Q: The target is the bifunctional ornithine acetyltransferase/N-acetylglutamate synthase from a Chloroflexota bacterium, possibly just one domain of it.

Target sequence: MITVRVGGAASHSEASLAARSVASSSLVKTAIHGGDPNWGRIVCALGYSGAEMAIDRLHLSIGGMVVFERGGGVEVDLGAVRHAFEQPEIEIVATLGIGDGIAEAWGCDLSEEYVRINADYTT

Starting nanobody, numbered sequentially: QVQLVESGGGSAQPGGSLRLSCAVSGSLSYVMIMGWFRQAPGKQRELVARIYTGNGDTNYADSVKGRFTISRDNGWNTVYLQSNSLKPEDSAVYYCNVVDFSRDDSSNYRYWGQGTQVTVSS

The two are predicted to dock like this:
């Protein structure tokens, strides 16, 4: 399960847009499932959300590890990442730095079970 | 049971300084934002300053930029507001505020102190 927490949005409504966009992104879920702390996919989902954001104020953590800070990606220990991403619950925290709006959203990661169920459909 | 206790309020002359403190205690899950708001009589509560715990970045209301500084202790148990060059228009009740994600109540992530009065003589 992926929990997405957004803080520092311009409003609660914008925080909700951002949190839901990240939580529903199949690219983010795929990266998390593969043990890849791909901050680029999260930034893309935030930009896609319609919420106001400023790259130079953005702070991202995944599984308690900072992956993006002040306009750039942060180097992480991949071994620690793999341990964190093997947990049943994974937390993504995005601080937008715009205001005080907050929200959270939840998504299922693309587990092997989930992928098998979807692959049984014709599309 | 989260408690926020403000202190350091009082009276000041124009151009004076006050340092406000807010002690934060209780069961907190994930504090994202700490801040100070103020409310003058007959006005809406307005932001003064906030600090984001993730990266330490700060926001200030335009009316206090360059005069007020928000800071915190290393453990994020206390947030401070150093209020310099005070003006009569800074007179208000100042409220400490914490934004914390709670797993059991998504309707209110914000906690407020009881407020401390700041009065600047005209």

A: All structures and binding effects here are computed predictions, not laboratory measurements.

Q: The first candidate is Asn55Asp + Tyr109Asn, in the binder's CDR2 and CDR3. The starting design, our baseline, has no reliable pose to show what either residue touches. I claim the variant is a better predicted binder. Agree or disagree?

A: Disagree; it is predicted to bind worse. Its placement is also uncertain, so contacts cannot explain the loss.

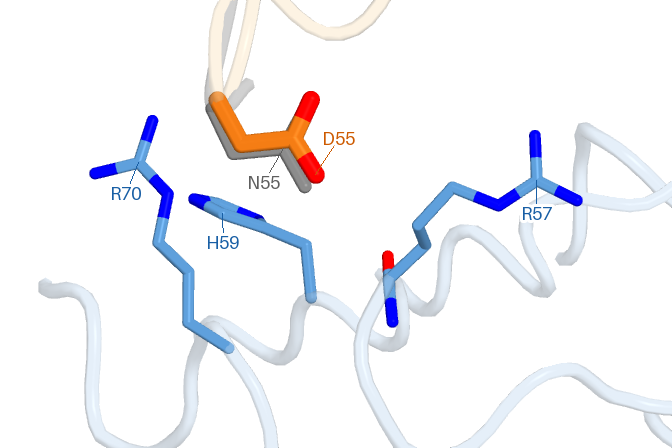
Asn55Asp near target Arg57, His59 and Arg70, with the old side chain gray, the new one orange and target residues blue. Only one of the repeated predictions is pictured each time, with dashes for its possible hydrogen bonds; the text counts only contacts that most of the models share.

Q: Does Tyr52Trp + Phe101Trp, enlarging aromatics in CDR2 and CDR3 whose partners are unknown, leave predicted binding intact?

A: No, it impairs it. The larger rings bring no dependable pose, and the cause is unclear.

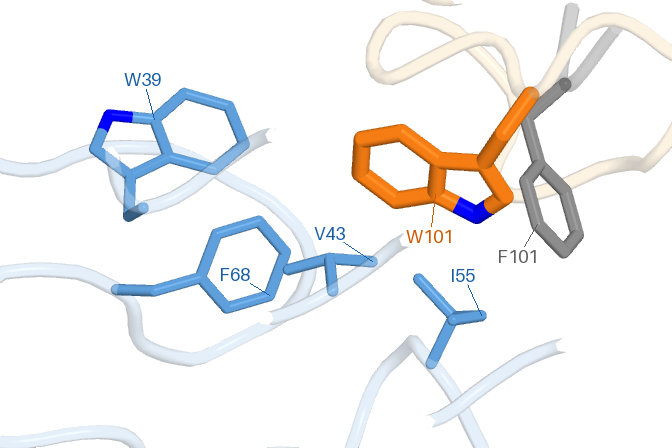
Phe101Trp, with the old binder laid onto the new pose, near target Trp39, Val43, Ile55 and Phe68.

Q: Does Asp57Trp + Tyr109Met, again at CDR2 and CDR3 positions without established contacts, reduce affinity?

A: Yes, predicted affinity seems to decrease. An acid and a tyrosine give way to hydrophobic residues, but the binder remains too poorly placed to say which matters.

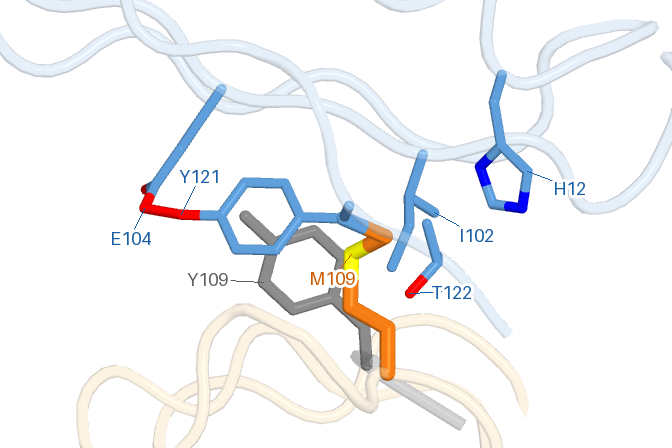
Tyr109Met with target His12, Ile102 and Glu104.

Q: Which better describes Tyr109Asn alone, a stronger binder than the baseline or a weaker one?

A: A weaker one, by prediction. The pose is still unresolved, but this single mutation suggests that a small amide is a poor substitute for the ring.

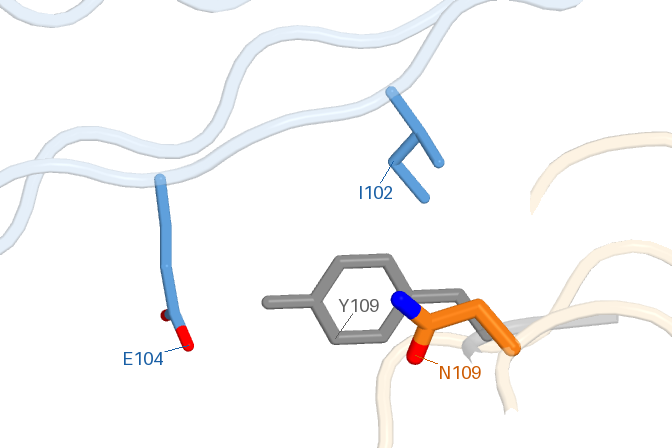
Tyr109Asn with target Ile102 and Glu104.

Q: Gly54Ser + Arg103Ser changes two more CDR2 and CDR3 residues with unknown partners. Could you check whether it gives the target a stronger partner?

A: Yes, a stronger predicted partner, now with a credible pose. The binder's Ser54 rests against target His59 and forms a hydrogen bond with it involving the backbone, while its Ser103 makes no lasting contact. The new bond may anchor CDR2, though removing the long, charged arginine could also help. Both mutations enter the baseline.

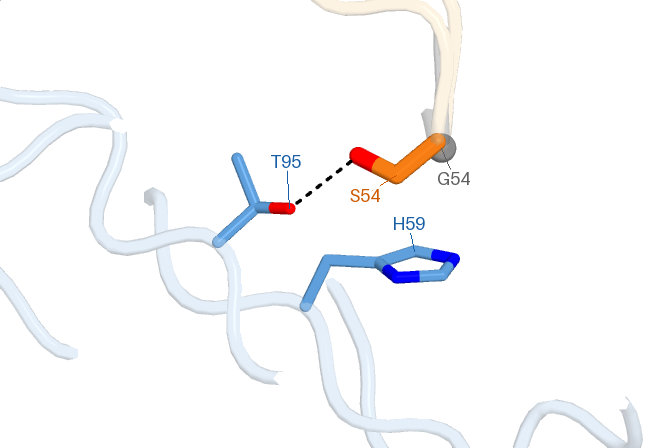
Gly54Ser with target His59 and Thr95.

Q: Next is Arg50Tyr + Ser54Gly, both in CDR2. The binder's Arg50 lies against target Gly99 and forms a salt bridge with target Asp100, and its Ser54 meets target His59. Explain whether the variant gains or loses affinity.

A: It loses a great deal of predicted affinity, and the pose becomes uncertain. Tyrosine cannot supply a positive charge, and glycine gives up the serine side chain, so either could be responsible.

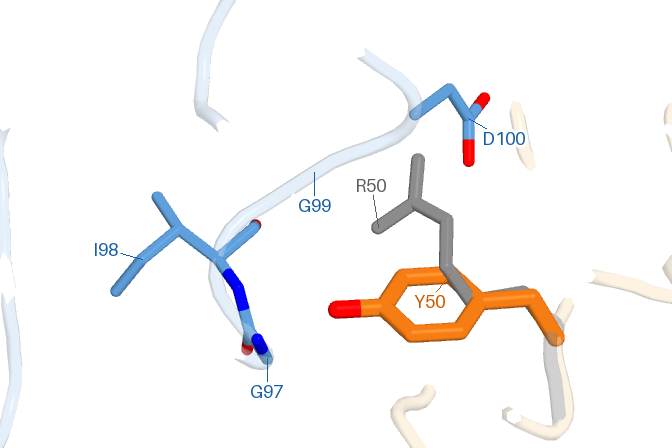
Arg50Tyr, with the variant laid onto the earlier pose, near target Gly97, Ile98, Gly99 and Asp100.

Q: Val99Ala shortens a CDR3 residue that touches target Ile102. Suppose I call this a better binder than the baseline. Do you agree?

A: I agree, it is predicted to bind better. Alanine still reaches target Ile102, although the binder's Ser54 no longer nestles against target His59. A methyl group may fit this spot more comfortably than branched valine. Val99Ala is carried forward.

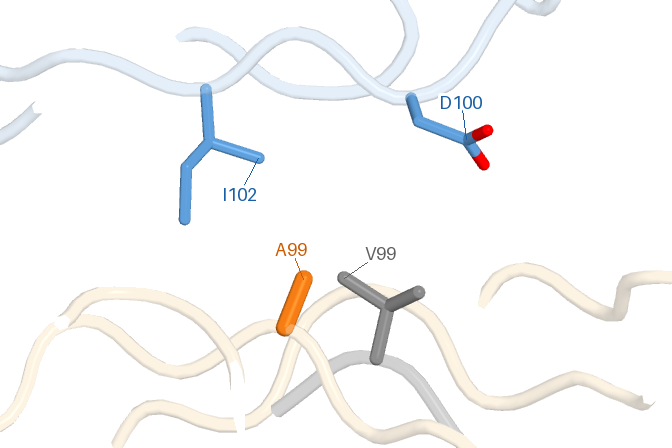
Val99Ala with target Asp100 and Ile102.

Q: In CDR1, Ser29 has no persistent partner, while CDR3's Phe101 lies across target Arg5, Ile102, Ala103 and Glu104. Does Ser29Lys + Phe101Leu leave binding intact?

A: Yes, and it greatly improves predicted binding. The binder's Lys29 forms a salt bridge with target Glu104, and its Leu101 covers the same residues as phenylalanine. Binder Tyr30 also gains a hydrogen bond to target Glu91, and binder Met32 meets target Arg5. Charge pairing and a less bulky side chain may together seat CDR1 against these strands. Both mutations join the baseline.

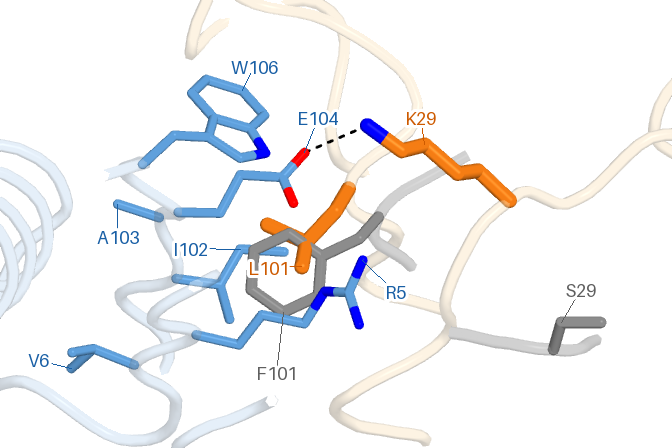
Phe101Leu and Ser29Lys with target Arg5, Ile102, Ala103 and Glu104.

Q: The binder's Tyr30 leans on target Arg5 and hydrogen-bonds to target Glu91, while its own Asp100, in CDR3, only grazes target Ile102. Does Tyr30Leu + Asp100Asn reduce affinity?

A: Yes, computed affinity seems to decrease. Leucine keeps the contact with target Arg5 but has no hydroxyl for Glu91, and the binder's Lys29 loses its salt bridge. The asparagine is as marginal as the aspartate was, so weaker CDR1 anchoring is the likelier explanation, though it is not isolated.

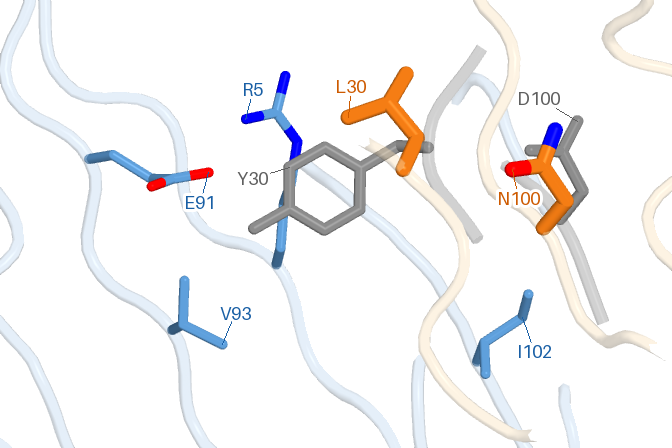
Tyr30Leu and Asp100Asn with target Arg5, Glu91, Val93 and Ile102.

Q: Ser106 in CDR3 has no consistent contact with the target. Is Ser106Asn a stronger binder or a weaker one?

A: Neither; it is predicted to bind about equivalently. Asparagine reaches His12 on a target helix, but that contact apparently adds little. The baseline keeps serine.

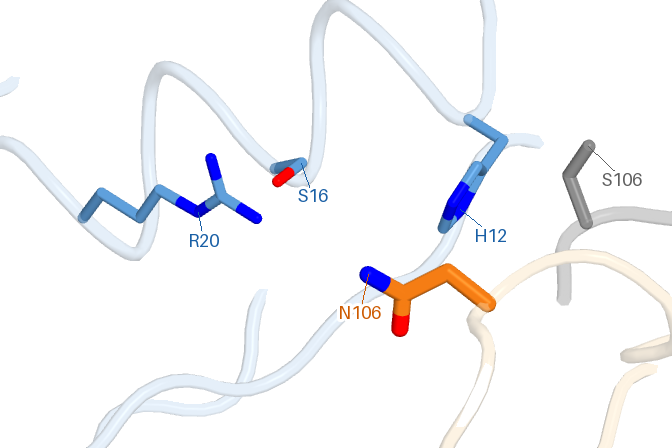
Ser106Asn, with the old binder laid onto the new pose, near target His12, Ser16 and Arg20.

Q: CDR1's Ile33 sits against target Asp100 and Ile102, and the binder's Ser54 now hydrogen-bonds to target Thr95. Could you check whether Ile33Thr + Ser54Asn makes a stronger partner?

A: No, a weaker one in the prediction. Asparagine keeps the bond to target Thr95, but threonine touches only target Asp100. Binder Tyr109 picks up target Asp100 and Gly101, yet the binder loses its Arg50 salt bridge, its Tyr30 hydrogen bond and Met32's contact with target Arg5. Less hydrophobic cover for target Ile102 may shift the interface, although the asparagine could contribute.

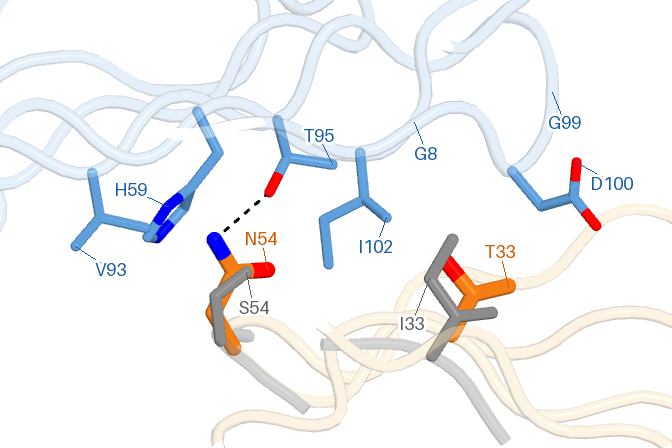
Ile33Thr and Ser54Asn with target His59, Thr95, Asp100 and Ile102.

Q: The binder's Lys29 pairs with target Glu104, and Asn59 in CDR2 just brushes target Gly97. Does Lys29Arg + Asn59Tyr gain or lose affinity?

A: Neither; predicted affinity is roughly conserved. Arginine keeps the salt bridge but comes close to the target's positive Arg5, which may offset any benefit. The tyrosine finds no stable partner. The baseline stands.

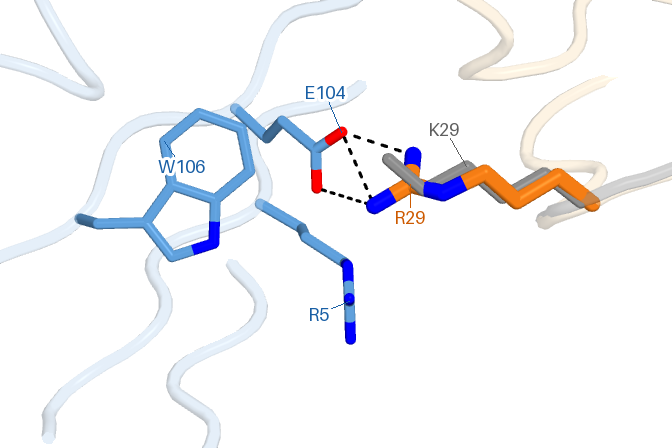
Lys29Arg with target Arg5, Glu104 and Trp106.

Q: Binder Tyr52 lies against target Gly8, Thr95 and Gly97 and hydrogen-bonds to the backbone of target Gly99. Binder Tyr109 touches target His12 and Ile102. My claim is that Tyr52Arg + Tyr109His binds better. Agree or disagree?

A: Disagree; it is predicted to bind far worse, with no trustworthy pose. Glycines expose backbone that a flat ring can cover, and flexible, charged arginine may do this poorly. Histidine also offers target Ile102 less hydrophobic surface, so both mutations are suspect.

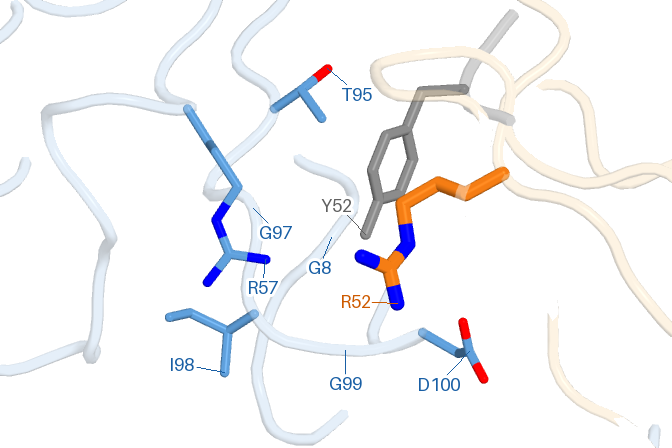
Tyr52Arg with target Gly8, Thr95, Gly97 and Gly99.

Q: Binder Asp57 forms a salt bridge with target Arg70, and binder Leu101 spans target Arg5, Ile102, Ala103 and Glu104. Does Asp57Ser + Leu101Val leave binding intact?

A: No, it severely impairs predicted binding. Serine holds no regular contact, and the shorter valine retains target Ile102 and Glu104 but misses Arg5 and Ala103. Lost charge pairing and lost reach probably add up.

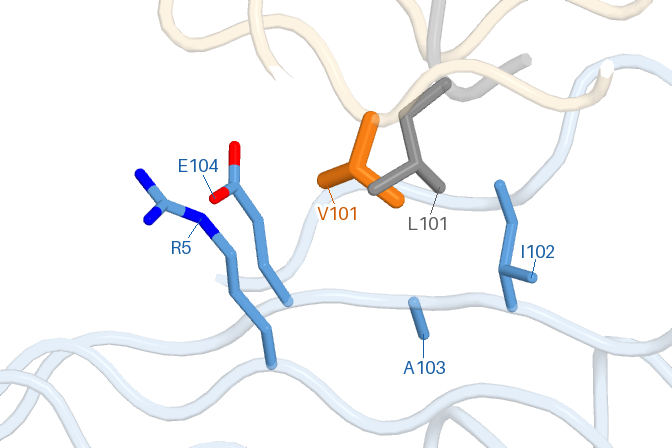
Leu101Val with target Arg5, Ile102, Ala103 and Glu104.

Q: Thr58Trp + Leu101Arg changes that same leucine and a CDR2 threonine with no regular target contact. Does it reduce affinity?

A: Yes, predicted affinity seems to fall sharply, and the binder cannot be placed with confidence. Arginine would bring positive charge beside target Arg5 and onto a partly nonpolar patch, though the bulky tryptophan might also disturb CDR2.

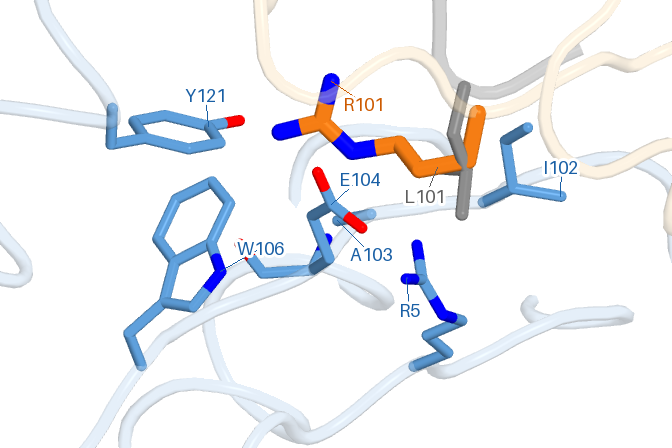
Leu101Arg with target Arg5, Ile102, Ala103 and Glu104.

Q: Tyr30His + Leu101Met replaces the binder's tyrosine at target Arg5 and Glu91, along with the leucine spanning target Arg5 and Ile102 to Glu104. Stronger or weaker?

A: Much weaker, as modelled. Histidine touches and hydrogen-bonds to target Arg5, but the bond to target Glu91 is gone, as is the binder's Lys29 salt bridge. Methionine keeps leucine's partners. As with Tyr30Leu, CDR1 may be less well seated, although methionine's flexibility could also carry a cost.

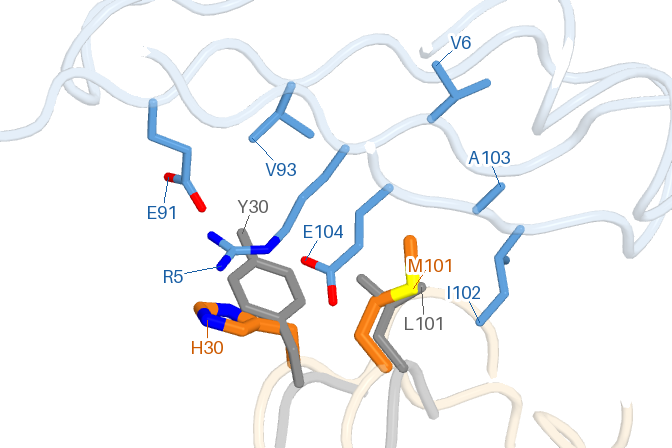
Leu101Met and Tyr30His with target Arg5, Glu91, Ile102 and Glu104.

Q: Binder Ile33 meets target Asp100 and Ile102, and binder Tyr52 covers the glycine-rich surface around target Thr95. Could you check whether Ile33Thr + Tyr52Trp gives a stronger partner?

A: No, a far weaker predicted partner, without a settled pose. Tryptophan is larger and lacks tyrosine's hydroxyl, so it may fit the target backbone poorly, while threonine again trims a hydrophobic side chain. Each has appeared in another weaker candidate, but never alone.

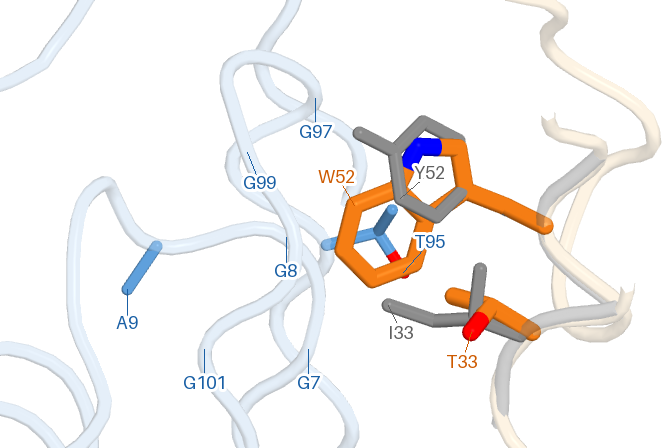
Tyr52Trp and Ile33Thr, with the variant laid onto the earlier pose, near target Gly7, Gly8, Thr95, Gly97 and Gly99.

Q: Met34Leu + Leu101Phe alters a CDR1 residue with no sustained target contact and restores the ring at the patch formed by target Arg5 and Ile102 to Glu104. Does it gain or lose affinity?

A: It loses predicted affinity. The binder's Leu34 stays clear of the target and its Phe101 keeps leucine's partners, but CDR1 rearranges. Binder Met32 trades target Arg5 and Val6 for Val93, binder Tyr30 loses its bond to target Glu91, and binder Lys29 nears the like-charged target Arg5. The ring may crowd CDR1, which fits the contacts gained when leucine came in, though Met34Leu could also play a part.

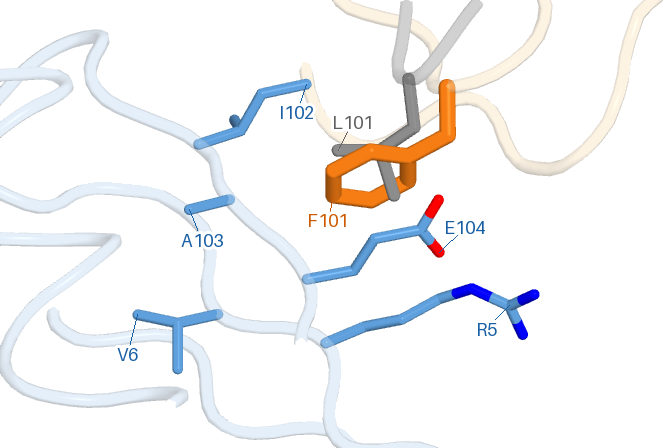
Leu101Phe with target Arg5, Val6, Ile102, Ala103 and Glu104.

Q: Which design comes out best overall?

A: The one carrying Ser29Lys + Gly54Ser + Val99Ala + Phe101Leu + Arg103Ser. It is predicted to bind far better than the start, with a confidently modelled interface.

Its sequence: QVQLVESGGGSAQPGGSLRLSCAVSGSLKYVMIMGWFRQAPGKQRELVARIYTSNGDTNYADSVKGRFTISRDNGWNTVYLQSNSLKPEDSAVYYCNVADLSSDDSSNYRYWGQGTQVTVSS

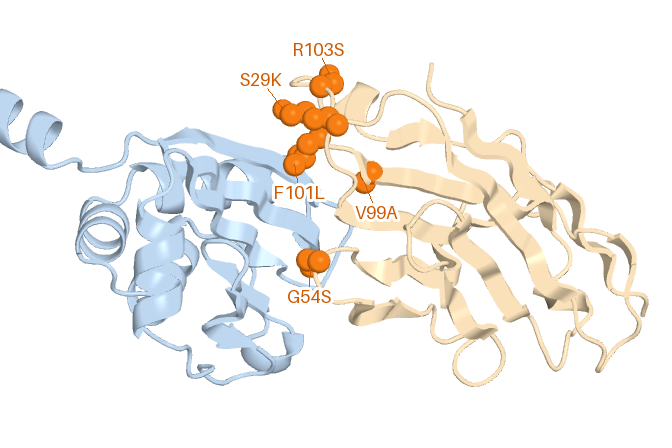
The whole final complex, with the target pale blue, the binder pale orange and side chains that differ from the start as orange spheres.

Q: What does this target want from a binder?

A: The predictions favor closely fitted hydrophobic cover around target Ile102, supplied by the binder's Met32, Ile33, Ala99, Leu101 and Tyr109. Size seems to matter: alanine beats valine at binder position 99, and leucine at 101 appears in the best designs.

Around that patch, they favor complementary charges: binder Lys29, or perhaps arginine, for target Glu104, binder Arg50 and Arg110 for target Asp100, and binder Asp57 for target Arg70. They also favor tyrosines that both pack and hydrogen-bond, with binder Tyr30 at target Arg5 and Glu91, and binder Tyr52 on the glycine-rich surface. The binder's Ser54 adds a small polar link to target Thr95, and its Asn55 rests against target His59.

The predictions argue against replacing those tyrosines, removing the salt bridges, making binder position 33 polar, or putting a short, aromatic or positive side chain at binder position 101. Most of these warnings come from paired mutations, so the share of each position remains an inference.